User: The target is a GNAT family acetyltransferase from Sedimentibacter: MEISIDLKNGYKVKTMHEKDNINQVYGLCKRCSDYYLLHDGTYPDYEDAVEIFTSLPPNNTYEDKFVVGIFSAENELSGLIEVVKNYPEPDSWIIGLMFIDPEKRKNGLGRMSHDAVKNLAINSGAKMLRLGAVEENTNGVMFWSSLGYKKVKEAKRDYKKKTHNLYTMVMDL
The starting minibinder has 70 residues: LPRSPDDFTEEVFQELRAQIQTPAANQALTEAYEAFLAAKTRGEKQRTLEQFIAVHQWLLRIEHLLEEKN

The predicted pose of the binder on its target:
């Protein structure tokens, strides 16, 4: 799926591809090291950037997956959203990963970028958005709740060097 | 992670599967490995290996969501 959406603040949400964007994405991962330290207990490496593009659910194809970059008017990669359509079921989309450069987390960029993906999902006939959020990421949980996501499940989950209470959060569309 | 069919032994599979915590995720990974074993050409073995790795990477982040389908 190829996406290019202009936001009101001059930013743009555009599809990324590993072959074109891996170095920009690795740079963004490093600038978002707070995300990786909180979730994994480790600093991000190049393989963390690669797996954003390459990981895939067992019953999906890469036609279901897209990764969008949040680009400034100057084409600086300031955030990303990883999406898999039809997971775990045909009318559900999952956000596998979303983060924004800490220095760019102002003026509603997160909401505007998410809403671009939400509107795309609605227009594609999706009935639900879904994601996982760790309890320790209180700002992230508050962000998703402010967008209208609701907690529907929680479970303990081990990531690399950390154990988390993980919320499943959903939004009916 | 194995990069070629020759590196993807049952021992490597079991080590990677041991990192997965839920029964549903273990079953999905086992099915991906069974597809690798069933592949008859080197090209098919490479494709199924790459699918196995893609699924393993996903499950390490998201395996709890697979359980919700039960």
Where do they meet?

Model: The binder's third helix lies against the target's Ser55–Pro58 loop and strands bearing Glu82, Ile94 and Arg157. All structures and binding effects here are computational predictions, not measurements.

User: What is expected from tyrosine in place of binder Ala28 and arginine in place of Gln51?

Model: Likely improved binding, making this the current lead. Arg51, in the third helix, hydrogen-bonds to the target backbone at Pro58 and Asn60, a loop glutamine only grazed. Tyr28, in the second helix, keeps alanine's contact with target Pro58. Either mutation could be responsible.

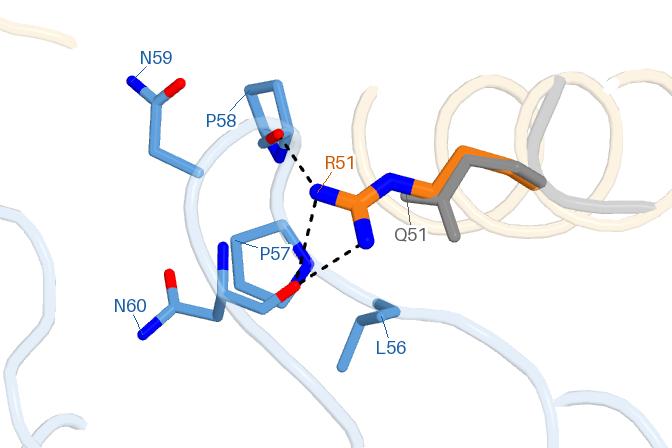
Arginine (orange) in place of Gln51 (gray), beside target Leu56–Asn60 (blue). Dashes in these pictures mark polar contacts in a single prediction; the discussion ignores those that don't recur across predictions.

User: Does glutamine in place of Leu1, with alanine in place of Arg61, give tighter binding?

Model: No, predicted binding is weaker. Alanine gives up Arg61's salt bridges to target Glu51 and Glu82 and hydrogen bonds to Ser55 and Gly96. A hydrogen bond from Gln1 to target Glu47 apparently cannot compensate.

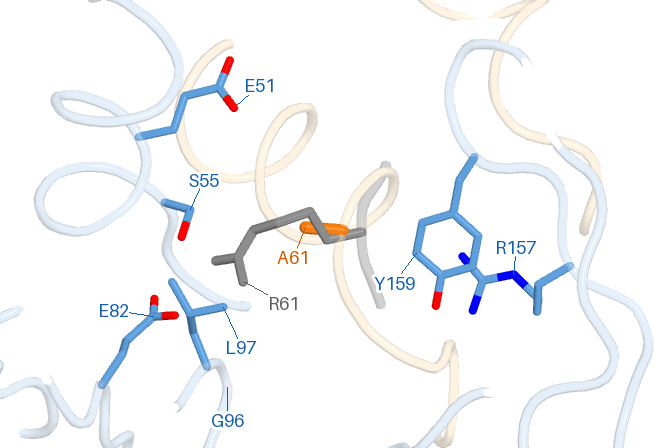
Alanine in place of Arg61, near target Glu51, Ser55 and Glu82.

User: With threonine in place of Gln57 and glycine in place of Leu59, is binding tightened or loosened?

Model: Loosened, as modelled. The shorter threonine loses contact with target Thr54 and Ser55. Gly59 gains a backbone hydrogen bond to target Arg157, but both replacements may destabilize the helix.

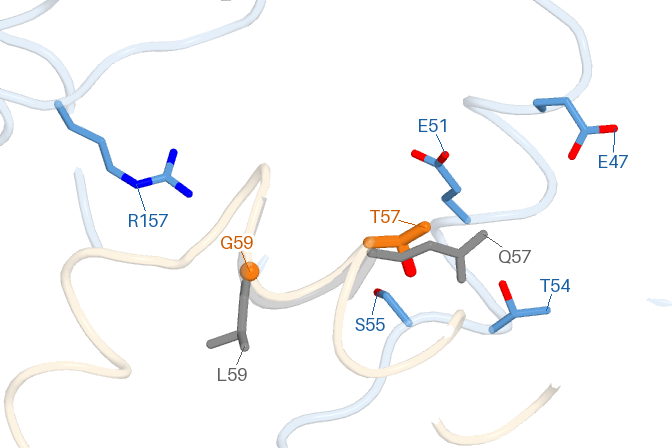
Threonine and glycine in place of Gln57 and Leu59, near target Thr54 and Arg157.

User: Is tyrosine in place of Arg61 likely to make the binder stickier?

Model: No, it is predicted to be far less sticky, with no reliable placement on the target. A neutral ring presumably cannot replace arginine's charge beside the target's glutamates.

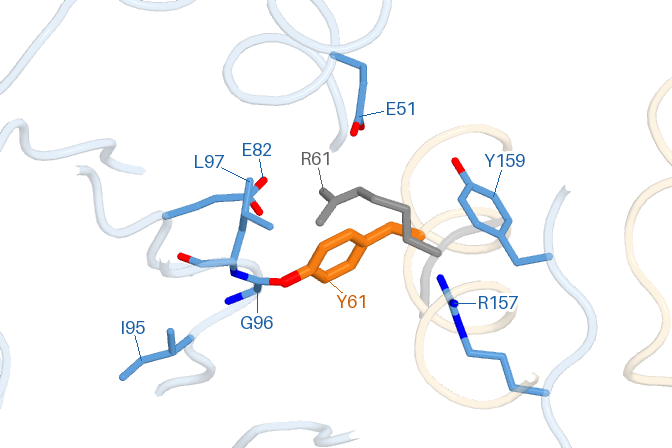
Tyrosine in place of Arg61, overlaid on the earlier pose near target Glu51 and Glu82.

User: What about valine in place of Arg51 and glutamate in place of Arg61?

Model: Expected binding is greatly impaired, and the pose is uncertain. Glu61 would probably repel the target's glutamates, and valine's side chain cannot hydrogen-bond to the target loop.

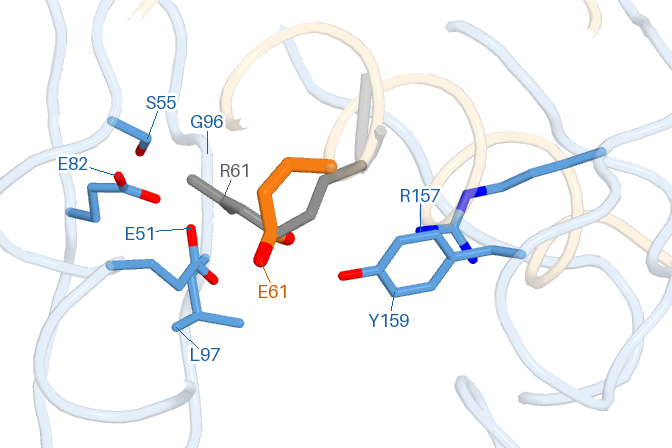
Glutamate in place of Arg61, overlaid on the earlier pose near target Glu51 and Glu82.

User: Does isoleucine in place of Leu60, with threonine in place of Arg61, bind more tightly?

Model: No, computed binding is far weaker. Both positions lose their packing against target Tyr159, and arginine's salt bridges disappear again.

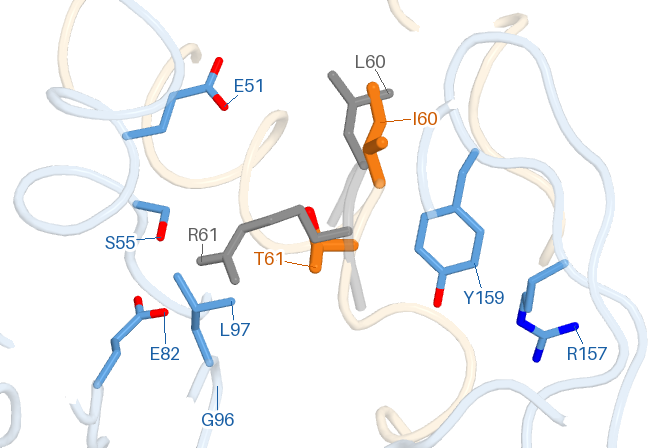
Isoleucine and threonine in place of Leu60 and Arg61, near target Glu82 and Tyr159.

User: Do valine in place of Ile20 and glutamate in place of Val55 tighten or loosen binding?

Model: They tighten it, by prediction, and both carry forward. Loop position 20 makes no lasting contact, while Glu55 rests on target Pro58 as valine did. Binder Arg51 and Leu59 gain packing on that target loop, but Arg61 loses a salt bridge, so the contacts offer no clear explanation.

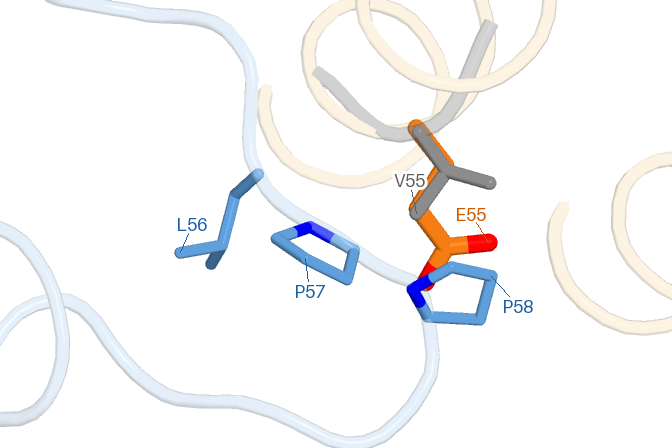
Glutamate in place of Val55, beside target Leu56–Pro58.

User: Is the binder stickier with valine in place of Glu55 and lysine in place of Gln57?

Model: No, it is modelled as less sticky. Lysine trades hydrogen bonds to target Thr54 and Ser55 for a salt bridge to Glu47, perhaps a poor exchange. Val55 still touches target Pro58.

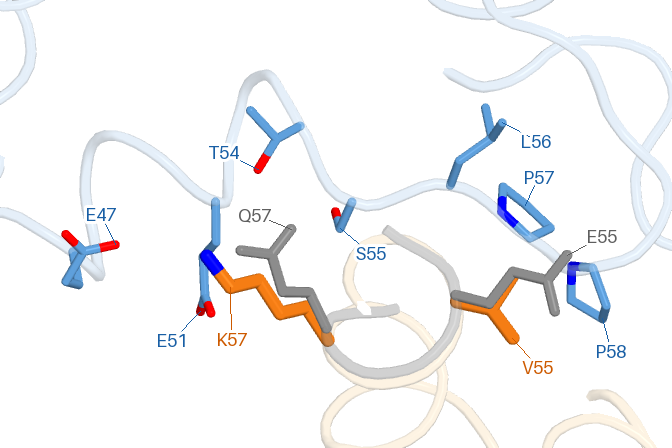
Valine and lysine in place of Glu55 and Gln57, near target Glu47, Thr54 and Pro58.

User: What is the outlook for tyrosine in place of Gln21 and leucine in place of Glu55?

Model: Predicted binding is impaired. Tyr21, in a loop, adds contact with target Arg157, and Leu55 stays on Pro58. Binder Leu59 and Leu60 lose their packing, which may outweigh that addition.

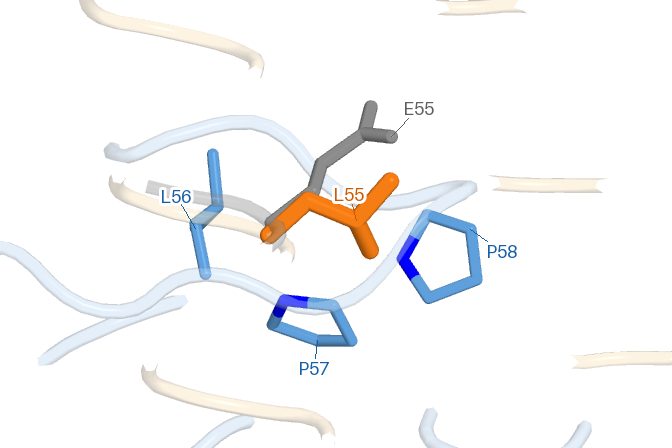
Leucine in place of Glu55, beside target Leu56–Pro58.

User: Does histidine in place of Ile62 give tighter binding?

Model: Yes, predicted binding is tighter, and this becomes the current lead. Isoleucine leaned on target Tyr87; histidine sits against Gly96 and hydrogen-bonds to its backbone. A polar ring plausibly suits that spot. Binder Arg61 also regains its salt bridge to target Glu51.

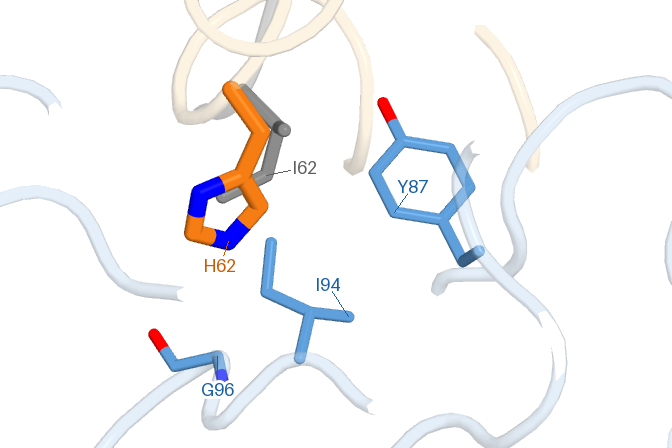
Histidine in place of Ile62, near target Tyr87, Ile94 and Gly96.

User: With asparagine in place of Lys69, is binding tightened or loosened?

Model: Seemingly neither, as computed, so Lys69 stays. Neither residue steadily engages the target from the binder's tail.

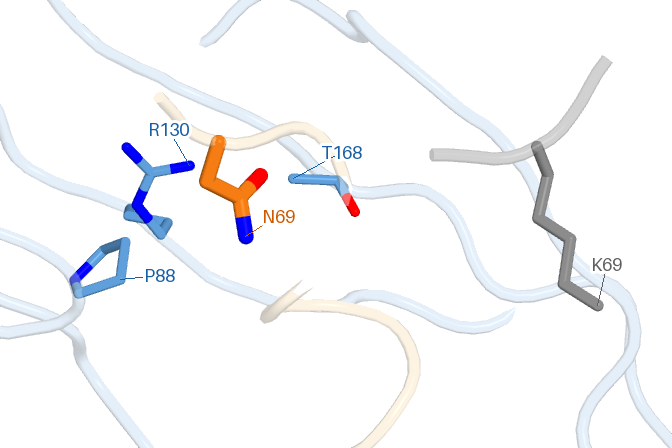
Asparagine in place of Lys69, with the old binder overlaid on the new pose, near target Pro88 and Arg130.

User: Would valine in place of His64 and tyrosine in place of Leu65 make it stickier?

Model: No, expect it to be less sticky. Valine loses histidine's hydrogen bond to the backbone of target Lys156. Tyrosine reaches further, to target Tyr87, Pro88 and Arg130, but may fit the strands less well than leucine. This round cannot separate the two effects.

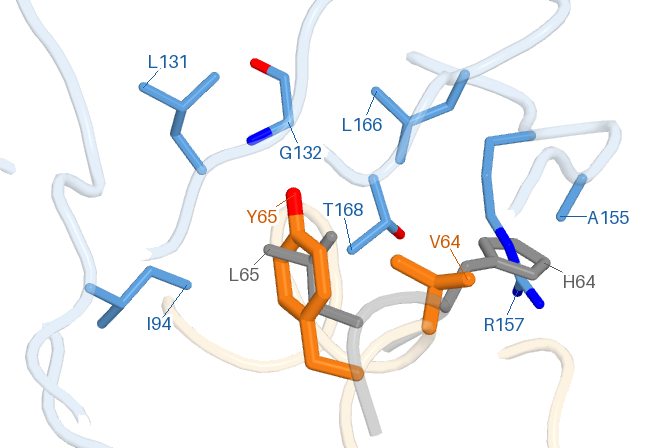
Valine and tyrosine in place of His64 and Leu65, near target Ile94, Gly132 and Arg157.

User: How do valine in place of Glu55 and lysine in place of Gln57 fare now that His62 is present?

Model: Predicted binding is comparable, so neither is kept. Lysine again loses the bond to target Thr54, but binder Arg61 gains a salt bridge to Asp48. The pair's cost seems to depend on its surroundings.

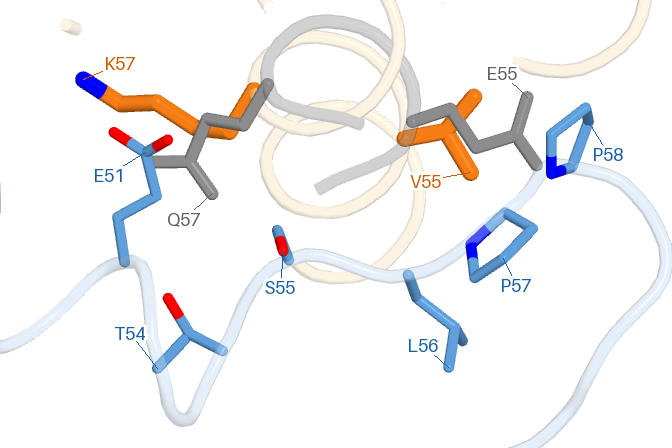
Valine and lysine in place of Glu55 and Gln57, near target Glu51, Thr54 and Pro58.

User: Does aspartate in place of Glu67 bind more tightly?

Model: No, modelled binding is essentially unchanged, and Glu67 stays. Neither acid finds a stable partner from this tail position.

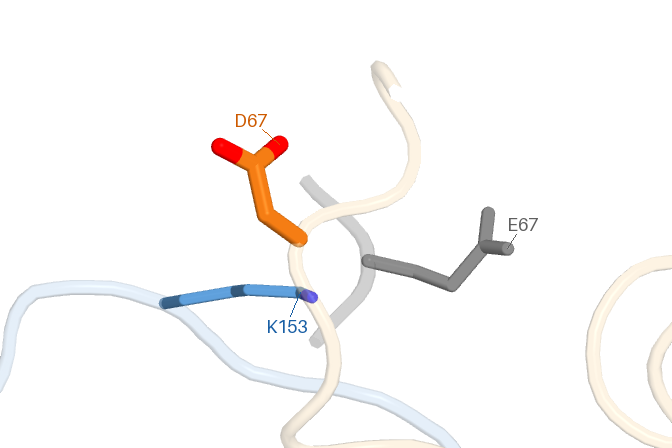
Aspartate in place of Glu67, with target Lys153.

User: Do leucine in place of Glu55 and valine in place of Lys69 tighten or loosen binding?

Model: Neither, by prediction, so the current lead stands. Leucine preserves the contact with target Pro58, and position 69 remains unengaged.

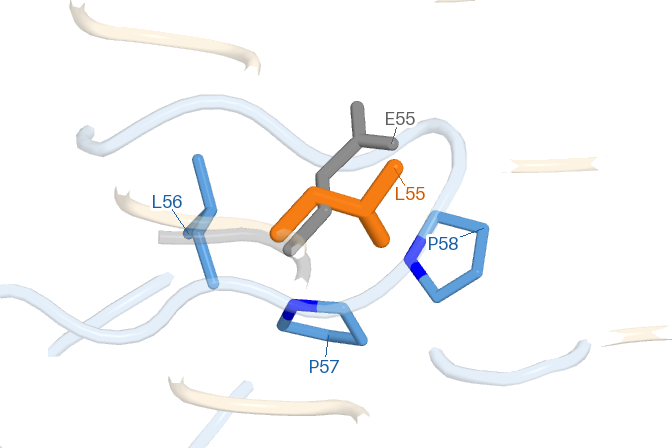
Leucine in place of Glu55, beside target Leu56–Pro58.

User: Is it stickier with phenylalanine in place of His62 and serine in place of Glu67?

Model: No, it is computed to be less sticky. Phenylalanine still meets target Gly96 but cannot hydrogen-bond to it, a plausible cause, though serine also changes the interface by touching target Pro88.

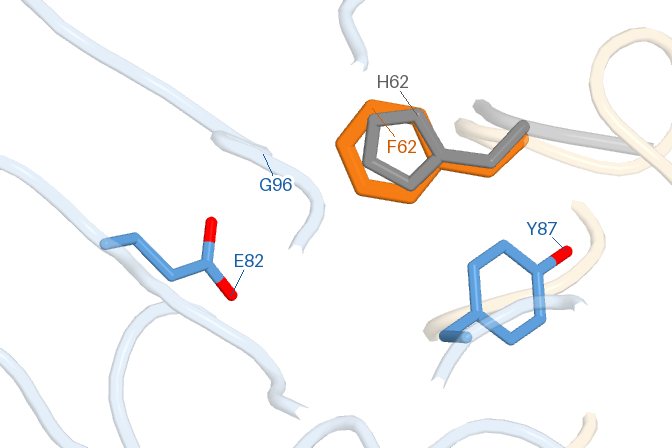
Phenylalanine in place of His62, near target Glu82, Tyr87 and Gly96.

User: What is expected from histidine in place of Tyr28 and valine in place of Glu55?

Model: Likely comparable binding, so neither carries forward. Both still touch target Pro58, and tyrosine's hydrogen bond to target Asn59 appears dispensable.

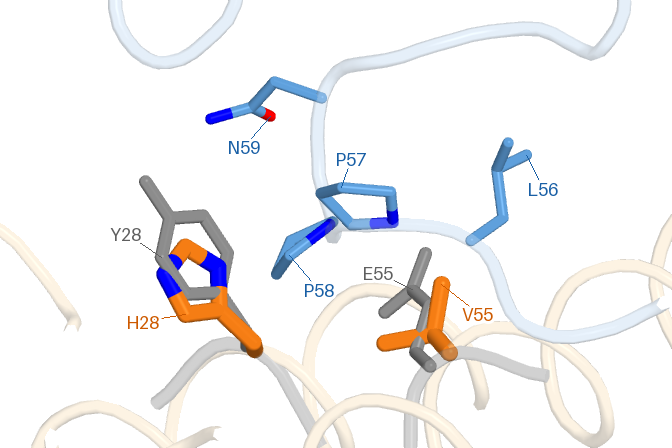
Histidine and valine in place of Tyr28 and Glu55, near target Pro58 and Asn59.

User: Does phenylalanine in place of Leu66 give tighter binding?

Model: No, predicted binding is about the same, and Leu66 stays. The ring keeps contact with target Tyr87 and adds Pro88, perhaps offset by binder His62 losing its hydrogen bond.

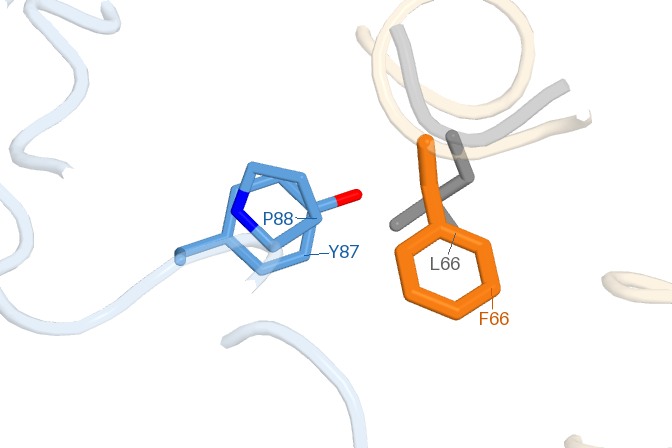
Phenylalanine in place of Leu66, beside target Tyr87 and Pro88.

User: Which design is best overall?

Model: The one carrying Val20, Tyr28, Arg51, Glu55 and His62, predicted to bind far better than the start: LPRSPDDFTEEVFQELRAQVQTPAANQYLTEAYEAFLAAKTRGEKQRTLERFIAEHQWLLRHEHLLEEKN

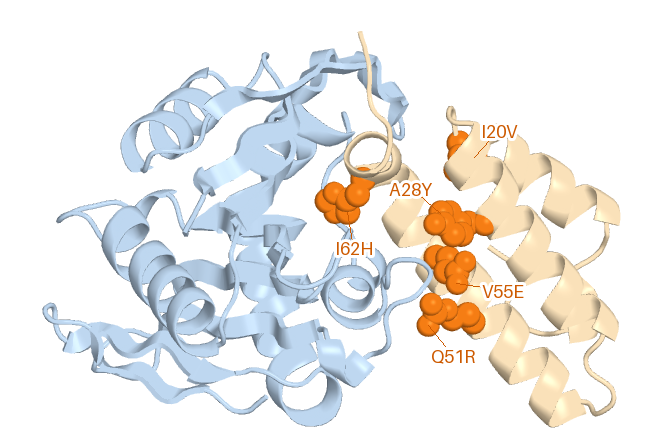
The final complex, with the target pale blue, the binder pale orange and changed side chains as orange spheres.

User: What does this target want from a binder?

Model: The predictions most clearly favor arginine at binder position 61, facing target Glu51 and Glu82. Every variant replacing it fares worse. They also favor histidine at 62, hydrogen-bonding to the target backbone. Arg51 and His64 make similar bonds, though their support comes only from paired mutations.

For packing, the favored design sets Trp58, never varied here, among target Pro57, Val84, Tyr87 and Ile94. Binder Leu60 lies on target Tyr159, and Leu65 against Ile94 and Leu131. Binder position 55 accepts glutamate, valine or leucine once His62 is present, and tail positions 67 and 69 look tolerant.

The predictions argue against neutral or acidic residues at 61, purely hydrophobic ones at 62, and the pairings of Thr57 with Gly59, Tyr21 with Leu55, and Val64 with Tyr65.